Scientist: The target is a transposase zinc-ribbon domain-containing protein from Bacteroidota: MKERFLDQNFRLSHFQTDVWIICPCCLKKATTKVDYEGKHAKLTCLHCGYNKETSTGDLHMAADGYFGAELWLQAPFKDEMFWAFNFEHLLYLESYISANLREHKDRSHYTLLEKLPKFYHLAKNREALLKLIEKLKNKN

The starting nanobody, numbered sequentially along its chain, is: QLQLVESGGGLVQAGGSLRLSCTASGSTNSMGWFRQGPGKEREFVAYILRVGAITYYADSVKGRFTISRDNAKNTLYLQMNSLKSEDTAVYYCAAFNLALGGRNVWGKGTRVTVSS

Predicted starting complex, target first:
Amino acid sequence: MKERFLDQNFRLSHFQTDVWIICPCCLKKATTKVDYEGKHAKLTCLHCGYNKETSTGDLHMAADGYFGAELWLQAPFKDEMFWAFNFEHLLYLESYISANLREHKDRSHYTLLEKLPKFYHLAKNREALLKLIEKLKNKN
Amino acid sequence: QLQLVESGGGLVQAGGSLRLSCTASGSTNSMGWFRQGPGKEREFVAYILRVGAITYYADSVKGRFTISRDNAKNTLYLQMNSLKSEDTAVYYCAAFNLALGGRNVWGKGTRVTVSS
Repeated sequence: MKERFLDQNFRLSHFQTDVWIICPCCLKKATTKVDYEGKHAKLTCLHCGYNKETSTGDLHMAADGYFGAELWLQAPFKDEMFWAFNFEHLLYLESYISANLREHKDRSHYTLLEKLPKFYHLAKNREALLKLIEKLKNKN
Repeated sequence: QLQLVESGGGLVQAGGSLRLSCTASGSTNSMGWFRQGPGKEREFVAYILRVGAITYYADSVKGRFTISRDNAKNTLYLQMNSLKSEDTAVYYCAAFNLALGGRNVWGKGTRVTVSS
């Protein structure tokens, strides 16, 4: 079943358990994952074989946080920073930005979208942000 | 909370050089330099990842400016060579927190004036 992006009301924490990062060893794309139930986090780079694992203890944070890792999906936008945890998160933002700027009714006040910095919501930024997202989609 | 303090701004003649510094009160991930010229919006200049080997530059400064950092001193640098009058601006240091949100923390800025 396909879900429609605009009706999902995701919180940021929905995307935080599988995060693309810059491998600290080879600088190519790597992955961090966290299992909160198992209290375990793992960093895996399939390009150079660098791996790291750690216990989360009682700390509840995004997967990259356990390793102090830097996000793969990041780029400056004017005086702000655009970023996403992973491809699903990037596509979620793209779908939001490509829609009209809530000239129709908003459906939630507590979601990830409600908490976004102002520049995500501005119609004047739409085209430039979509171009930036396209560059990030093609980052390999 | 994380604080950033810029220094090294001043008056310099076109063609000259200047080095800016930004000291952070704690460890940081990505850091960058931004600038705001008279009557203009603040714009990106350069940024550098904590790893230090990965840097990005605005097209207008490539080849003339070099960003670097010393993580042991929590200090970010911008070496500015071959300065032009259009480089006149207040230069701001920014740091990005990898904790959720990715928000910039800004310094108060240091003024650079390039005279002809």

All structures and binding changes here are computational predictions, not observations.

F96M with R103T in the binder: good idea or bad idea for binding?

Colleague: Bad idea; predicted binding drops. Binder F96 rests against target M81, whereas methionine finds no lasting partner. Position 103 has no stable contact before or after. Losing the ring may be the cost, though the mutations aren't separated. The starting sequence remains our template, the best design so far.

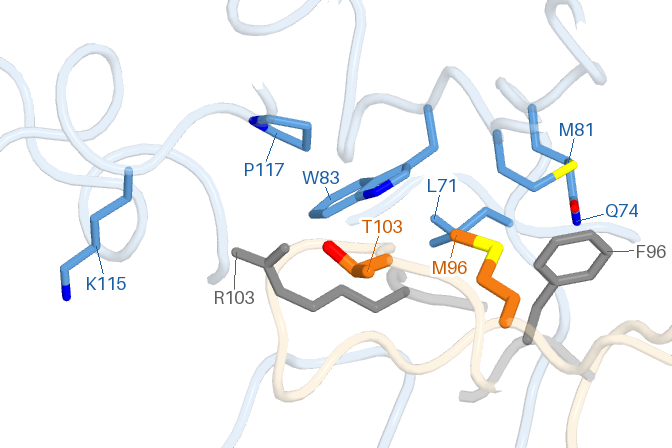
Binder F96M and R103T near target M81, W83, K115 and P117, with old side chains gray, new ones orange and target residues blue. Throughout, dashed lines are the polar contacts of just the one model drawn; the text follows the consensus of the predictions, so the two can differ.

Scientist: True or false: Y47S with N104S strengthens binding.

Colleague: False; modelled binding gets much weaker. Binder Y47 lies against target M81, and binder N104 grazes target D79, E80 and M81. The mutant has no reliable placement, so I can only infer that serine leaves a gap where the ring was.

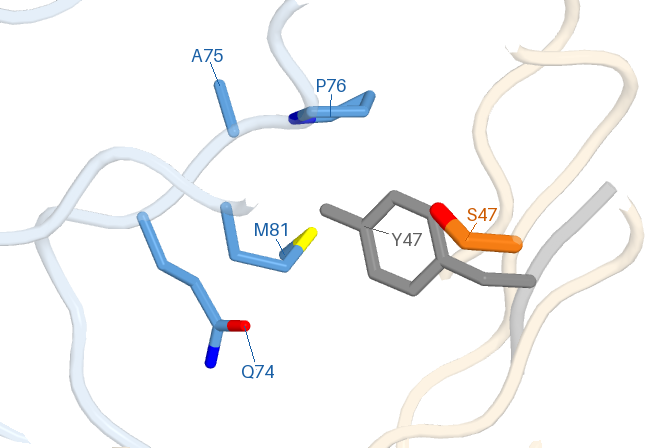
Binder Y47S beside target Q74, P76 and M81.

Scientist: Does Y47P with G101K hurt binding?

Colleague: Yes, it's predicted to hurt badly, leaving no dependable pose. Proline removes the ring that meets target M81 and could distort the binder's backbone. Lysine adds bulk and charge where glycine just brushes target W83. Either could be responsible.

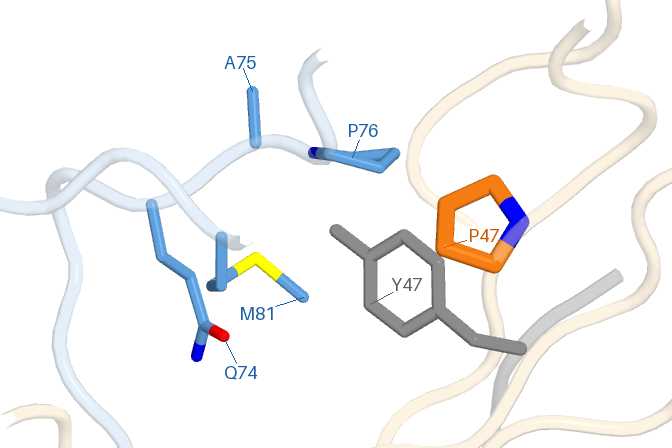
Binder Y47P beside target Q74, P76 and M81.

Scientist: Claim: the design with Y47F and R50I binds better than the template. Agree or disagree?

Colleague: Disagree; it's expected to bind far worse, and its placement is uncertain. Phenylalanine keeps the ring that meets target M81 but lacks the hydroxyl. Binder R50 lies along target E70 and hydrogen-bonds to the backbone of target G68, a bond isoleucine's side chain cannot make.

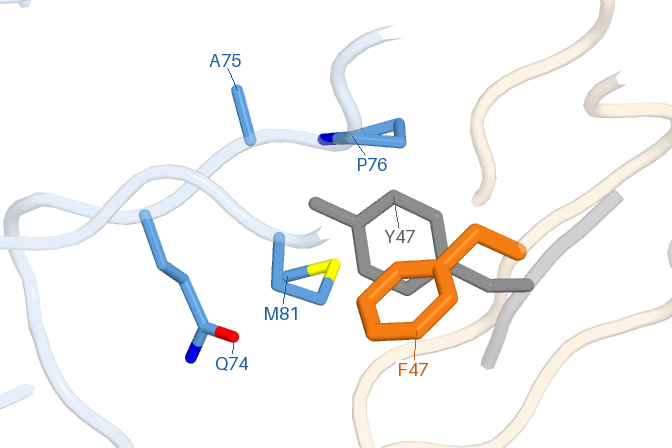
Binder Y47F beside target Q74, P76 and M81.

Scientist: Does L49F with N104Q give better affinity than the template has?

Colleague: No, much poorer predicted affinity, with no clear binding position. Binder L49 fits against target I22 and E70, where a rigid ring may be too large. Glutamine also lengthens a side chain that only skims target D79, E80 and M81.

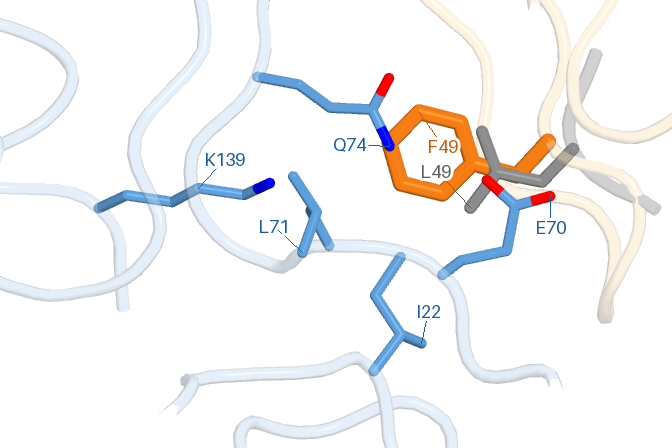
Binder L49F among target I22, E70, L71 and Q74.

Scientist: If S30N and A53G were made, would binding suffer?

Colleague: No, computed binding actually improves, and this becomes the template. Asparagine keeps serine's hydrogen bond to target E70, while glycine gives up a faint touch on target L27. Binder V51 moves from target L27 to E70, binder L49 eases off target I22, and binder R50 loses its backbone bond to target E70. These contacts don't readily explain the gain.

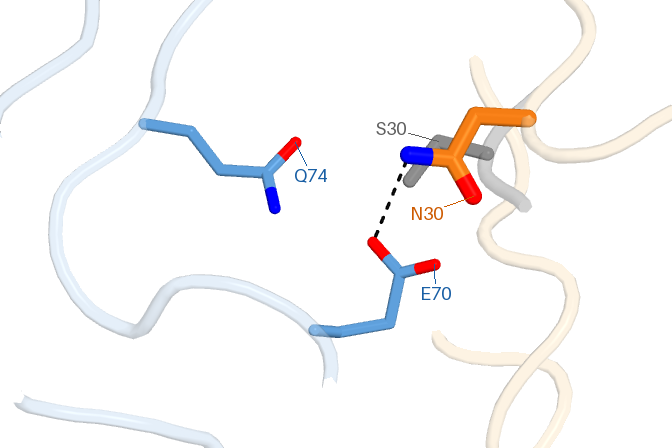
Binder S30N beside target E70 and Q74.

Scientist: N30Y with L98D: good idea or bad idea?

Colleague: Bad idea; predicted binding falls sharply, and no convincing pose emerges. Binder N30 hydrogen-bonds to target E70, while binder L98 nestles among target L71, Q74, M81 and W83. Burying aspartate's charge in that largely hydrophobic patch is probably costly, though tyrosine may contribute.

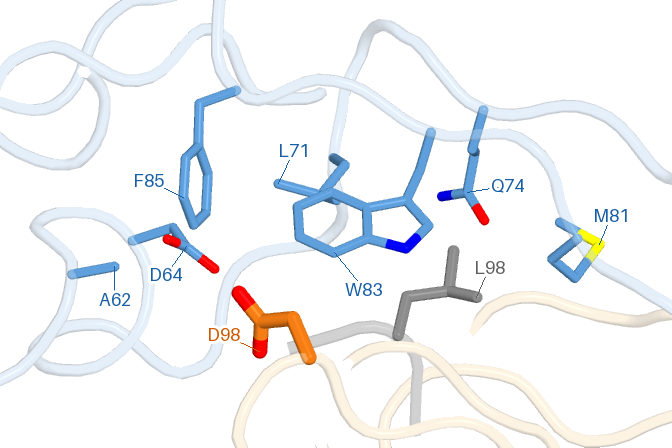
Binder L98D among target L71, Q74, M81, W83 and F85.

Scientist: True or false: V51E with L98F strengthens binding.

Colleague: False; expected binding is far weaker, with the pose unresolved. Binder V51 touches target E70, so glutamate could bring like charges together. Phenylalanine keeps position 98 hydrophobic, but may not fit between target L71, M81 and W83 as leucine does.

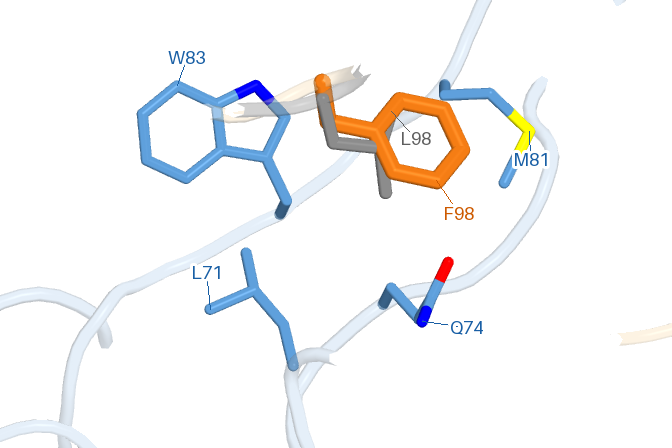
Binder L98F among target L71, Q74, M81 and W83.

Scientist: Does N30Y with F96Y hurt binding?

Colleague: Yes, severely in the prediction, which gives no trustworthy arrangement. A large ring replaces the amide bonded to target E70, and a hydroxyl joins the ring against target M81. Crowding or a buried, unpaired hydroxyl could explain it.

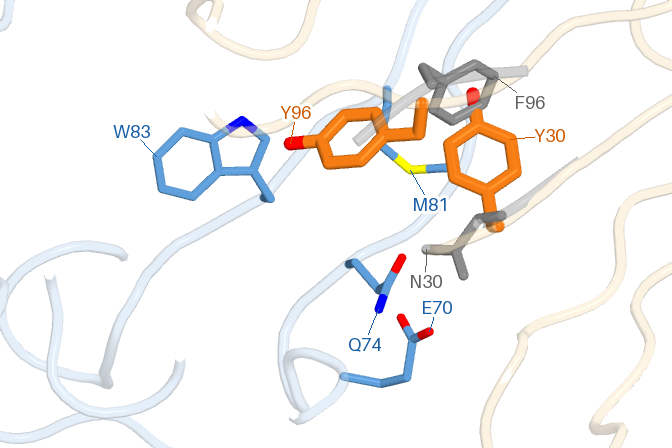
Binder N30Y and F96Y near target E70, Q74, M81 and W83.

Scientist: Claim: L49I with G102K beats the template. Agree or disagree?

Colleague: Disagree; it's modelled to bind worse. Isoleucine settles against target I22 and E70, which leucine only grazes in this template, while lysine loses glycine's light touch on target W83. Perhaps the binder's loop needs glycine's flexibility, but the contacts leave the loss unexplained.

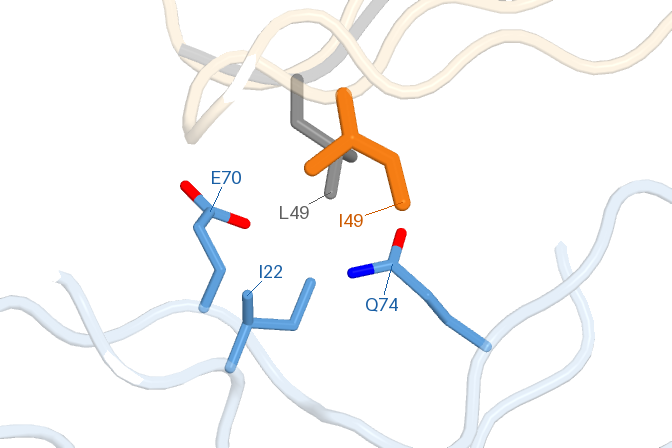
Binder L49I beside target I22, E70 and Q74.

Scientist: Does N30A with V51S give better affinity?

Colleague: No, poorer computed affinity. Alanine drops the side-chain hydrogen bond to target E70, and position 51 trades packing against that residue for a backbone bond. The binder shifts: its R50 gains bonds to target G68 and E70, but its R42 and I54 lose packing against target D79 and L27, respectively. The new bonds may not repay the lost packing.

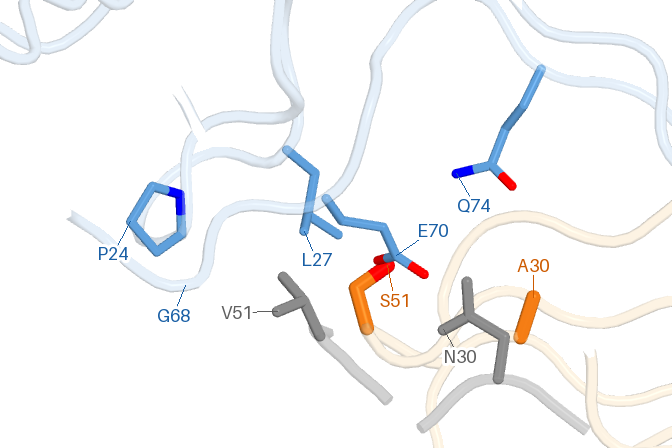
Binder V51S and N30A near target P24, L27, G68 and E70.

Scientist: If N30Y and A99H were made, would binding suffer?

Colleague: Yes, predicted binding suffers. Tyrosine exchanges the bond to target E70 for contact with target M81, and binder Y47 loses its hydrogen bond to target Q74. Where alanine had no stable partner, histidine reaches target M61 and G65 and bonds to D64, yet the design still falls behind. Since a pose survives here, N30Y alone may not explain the earlier, larger losses.

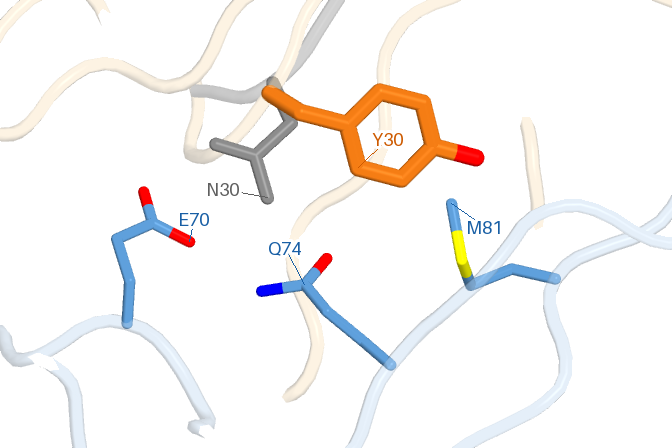
Binder N30Y beside target E70, Q74 and M81.

Scientist: Y47F with G101W: good idea or bad idea?

Colleague: Bad idea; modelled binding plunges, without a credible pose. Phenylalanine cannot make binder Y47's hydrogen bond to target Q74, and tryptophan may crowd the spot where glycine skims target W83. Both designs containing Y47F fare very poorly, suggesting the hydroxyl matters, though neither isolates it.

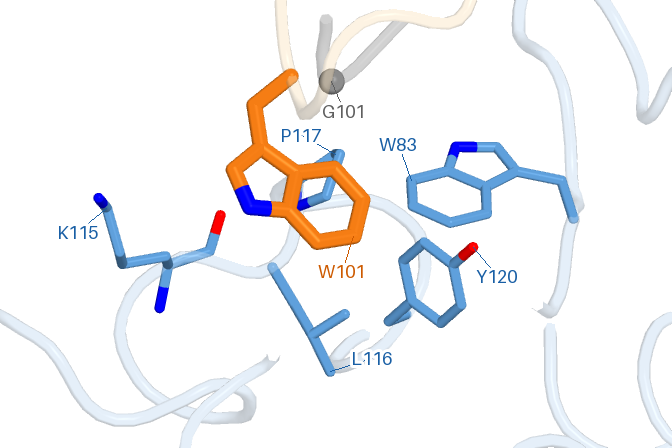
Binder G101W near target W83, K115, P117 and Y120.

Scientist: True or false: N30K with Y56W strengthens binding.

Colleague: False; it's predicted to weaken. Lysine turns the hydrogen bond with target E70 into a salt bridge, bonds to target Q74 and touches M81. Tryptophan leans on target P76, where tyrosine only brushed target K139. However, binder R42 loses its salt bridge to target D79, binder Y47 its bond to target Q74, and binder V51 its packing against target E70. Those losses may outweigh the local gains.

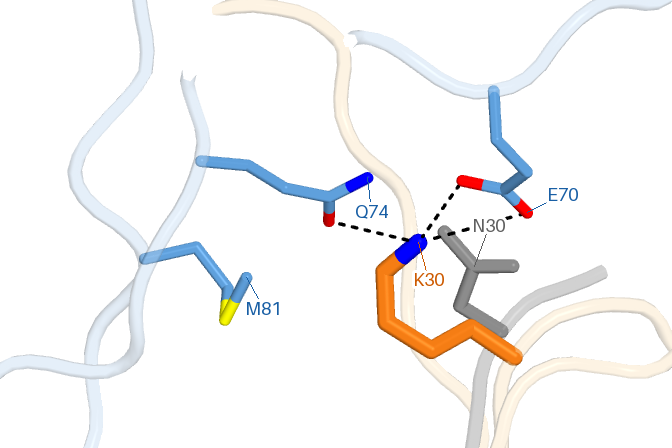
Binder N30K beside target E70, Q74 and M81.

Scientist: Does V51A with I54F hurt binding?

Colleague: Yes, the expected loss is large, and the binder can't be placed reliably. Alanine trims the side chain touching target E70, while phenylalanine enlarges the one against target I22 and L27. A gap, a clash or both could result.

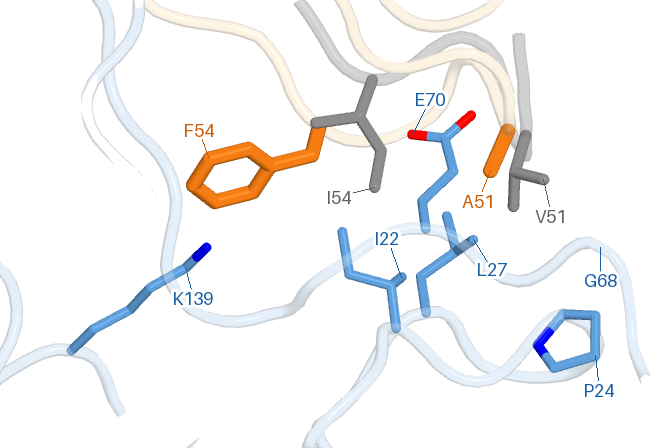
Binder I54F and V51A near target I22, P24, L27 and E70.

Scientist: Claim: N30A with N104F binds better than the template. Agree or disagree?

Colleague: Agree, it's predicted to bind better, and both mutations enter the template. Binder N104 hardly reaches target D79, but phenylalanine spreads across target D79, E80 and M81. Alanine gives up the side-chain bond to target E70, while binder R50 regains its backbone bond there and binder Y47 meets target P76. Since N30A loses ground when paired with V51S, the added packing at 104 is the likelier benefit.

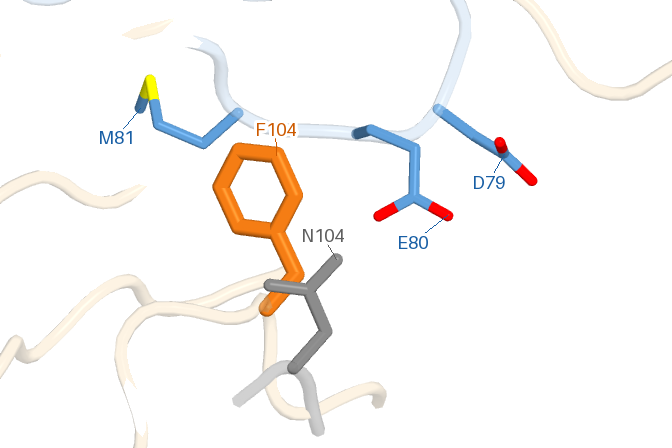
Binder N104F beside target D79, E80 and M81.

Scientist: Does N97D with F104L give better affinity than that template has?

Colleague: Yes, better computed affinity, so both are kept. Leucine holds on to target E80 and M81 while releasing D79. Position 97 has no persistent target contact either way, but binder N29 now touches target E70 and bonds to the backbone of target A69, and binder L98 reaches target F85. The binder's loops may settle differently, though neither mutation earns the credit alone.

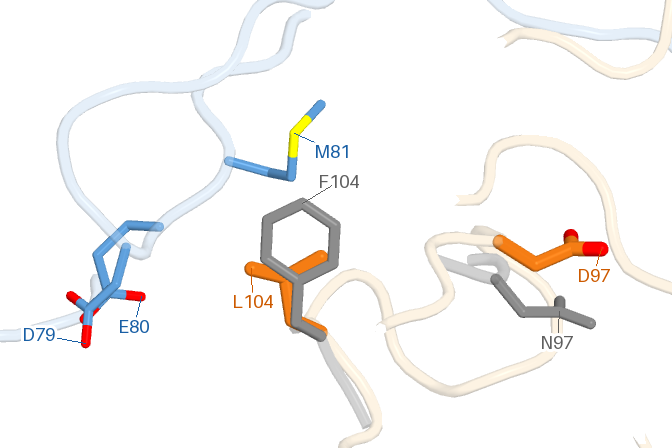
Binder F104L and N97D, with target D79, E80 and M81.

Scientist: Which design comes out best overall?

Colleague: That last one, carrying S30A, A53G, N97D and N104L relative to the start. It's predicted to bind far better than the starting nanobody, with a confidently modelled interface: QLQLVESGGGLVQAGGSLRLSCTASGSTNAMGWFRQGPGKEREFVAYILRVGGITYYADSVKGRFTISRDNAKNTLYLQMNSLKSEDTAVYYCAAFDLALGGRLVWGKGTRVTVSS

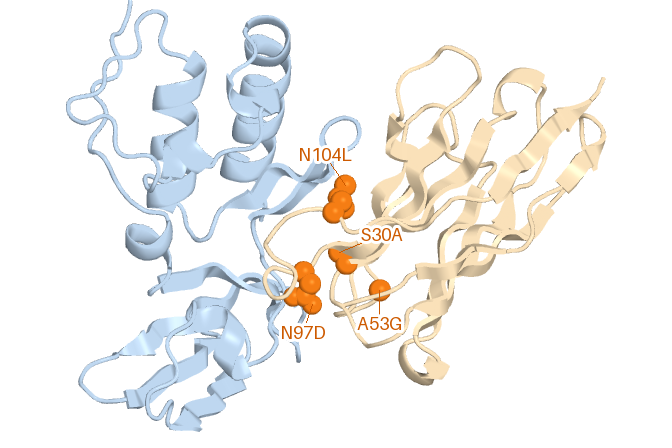
The whole final complex, with the target pale blue, the binder pale orange and side chains that differ from the start as orange spheres.

Scientist: So what does this target want from a binder?

Colleague: The predictions favor well-fitted hydrophobic side chains around target M81 and W83. On the binder, that means phenylalanine at 96, leucine at 98 reaching target L71 and F85, and leucine or phenylalanine at 104. Tyrosine at 47 supplies both a ring against target P76 and M81 and a hydrogen bond to target Q74.

At target D79, they favor a salt bridge from binder R42, with packing from the binder's aromatic F34 and W106. The target loop from G68 to E70 takes hydrogen bonds from binder N29 and R50 and from the backbones of binder A30, R50 and V51, so position 30 can stay small. Binder G102 bonds to target W83 through its backbone, and binder R103 bonds to the backbone of target K115.

Because the mutations come in pairs, the warnings are inferences. The predictions favor leaving binder Y47, F96, L98 and V51 alone, and avoiding bulky residues at 30, rings at 49 and 54, and large replacements for the glycines at 101 and 102.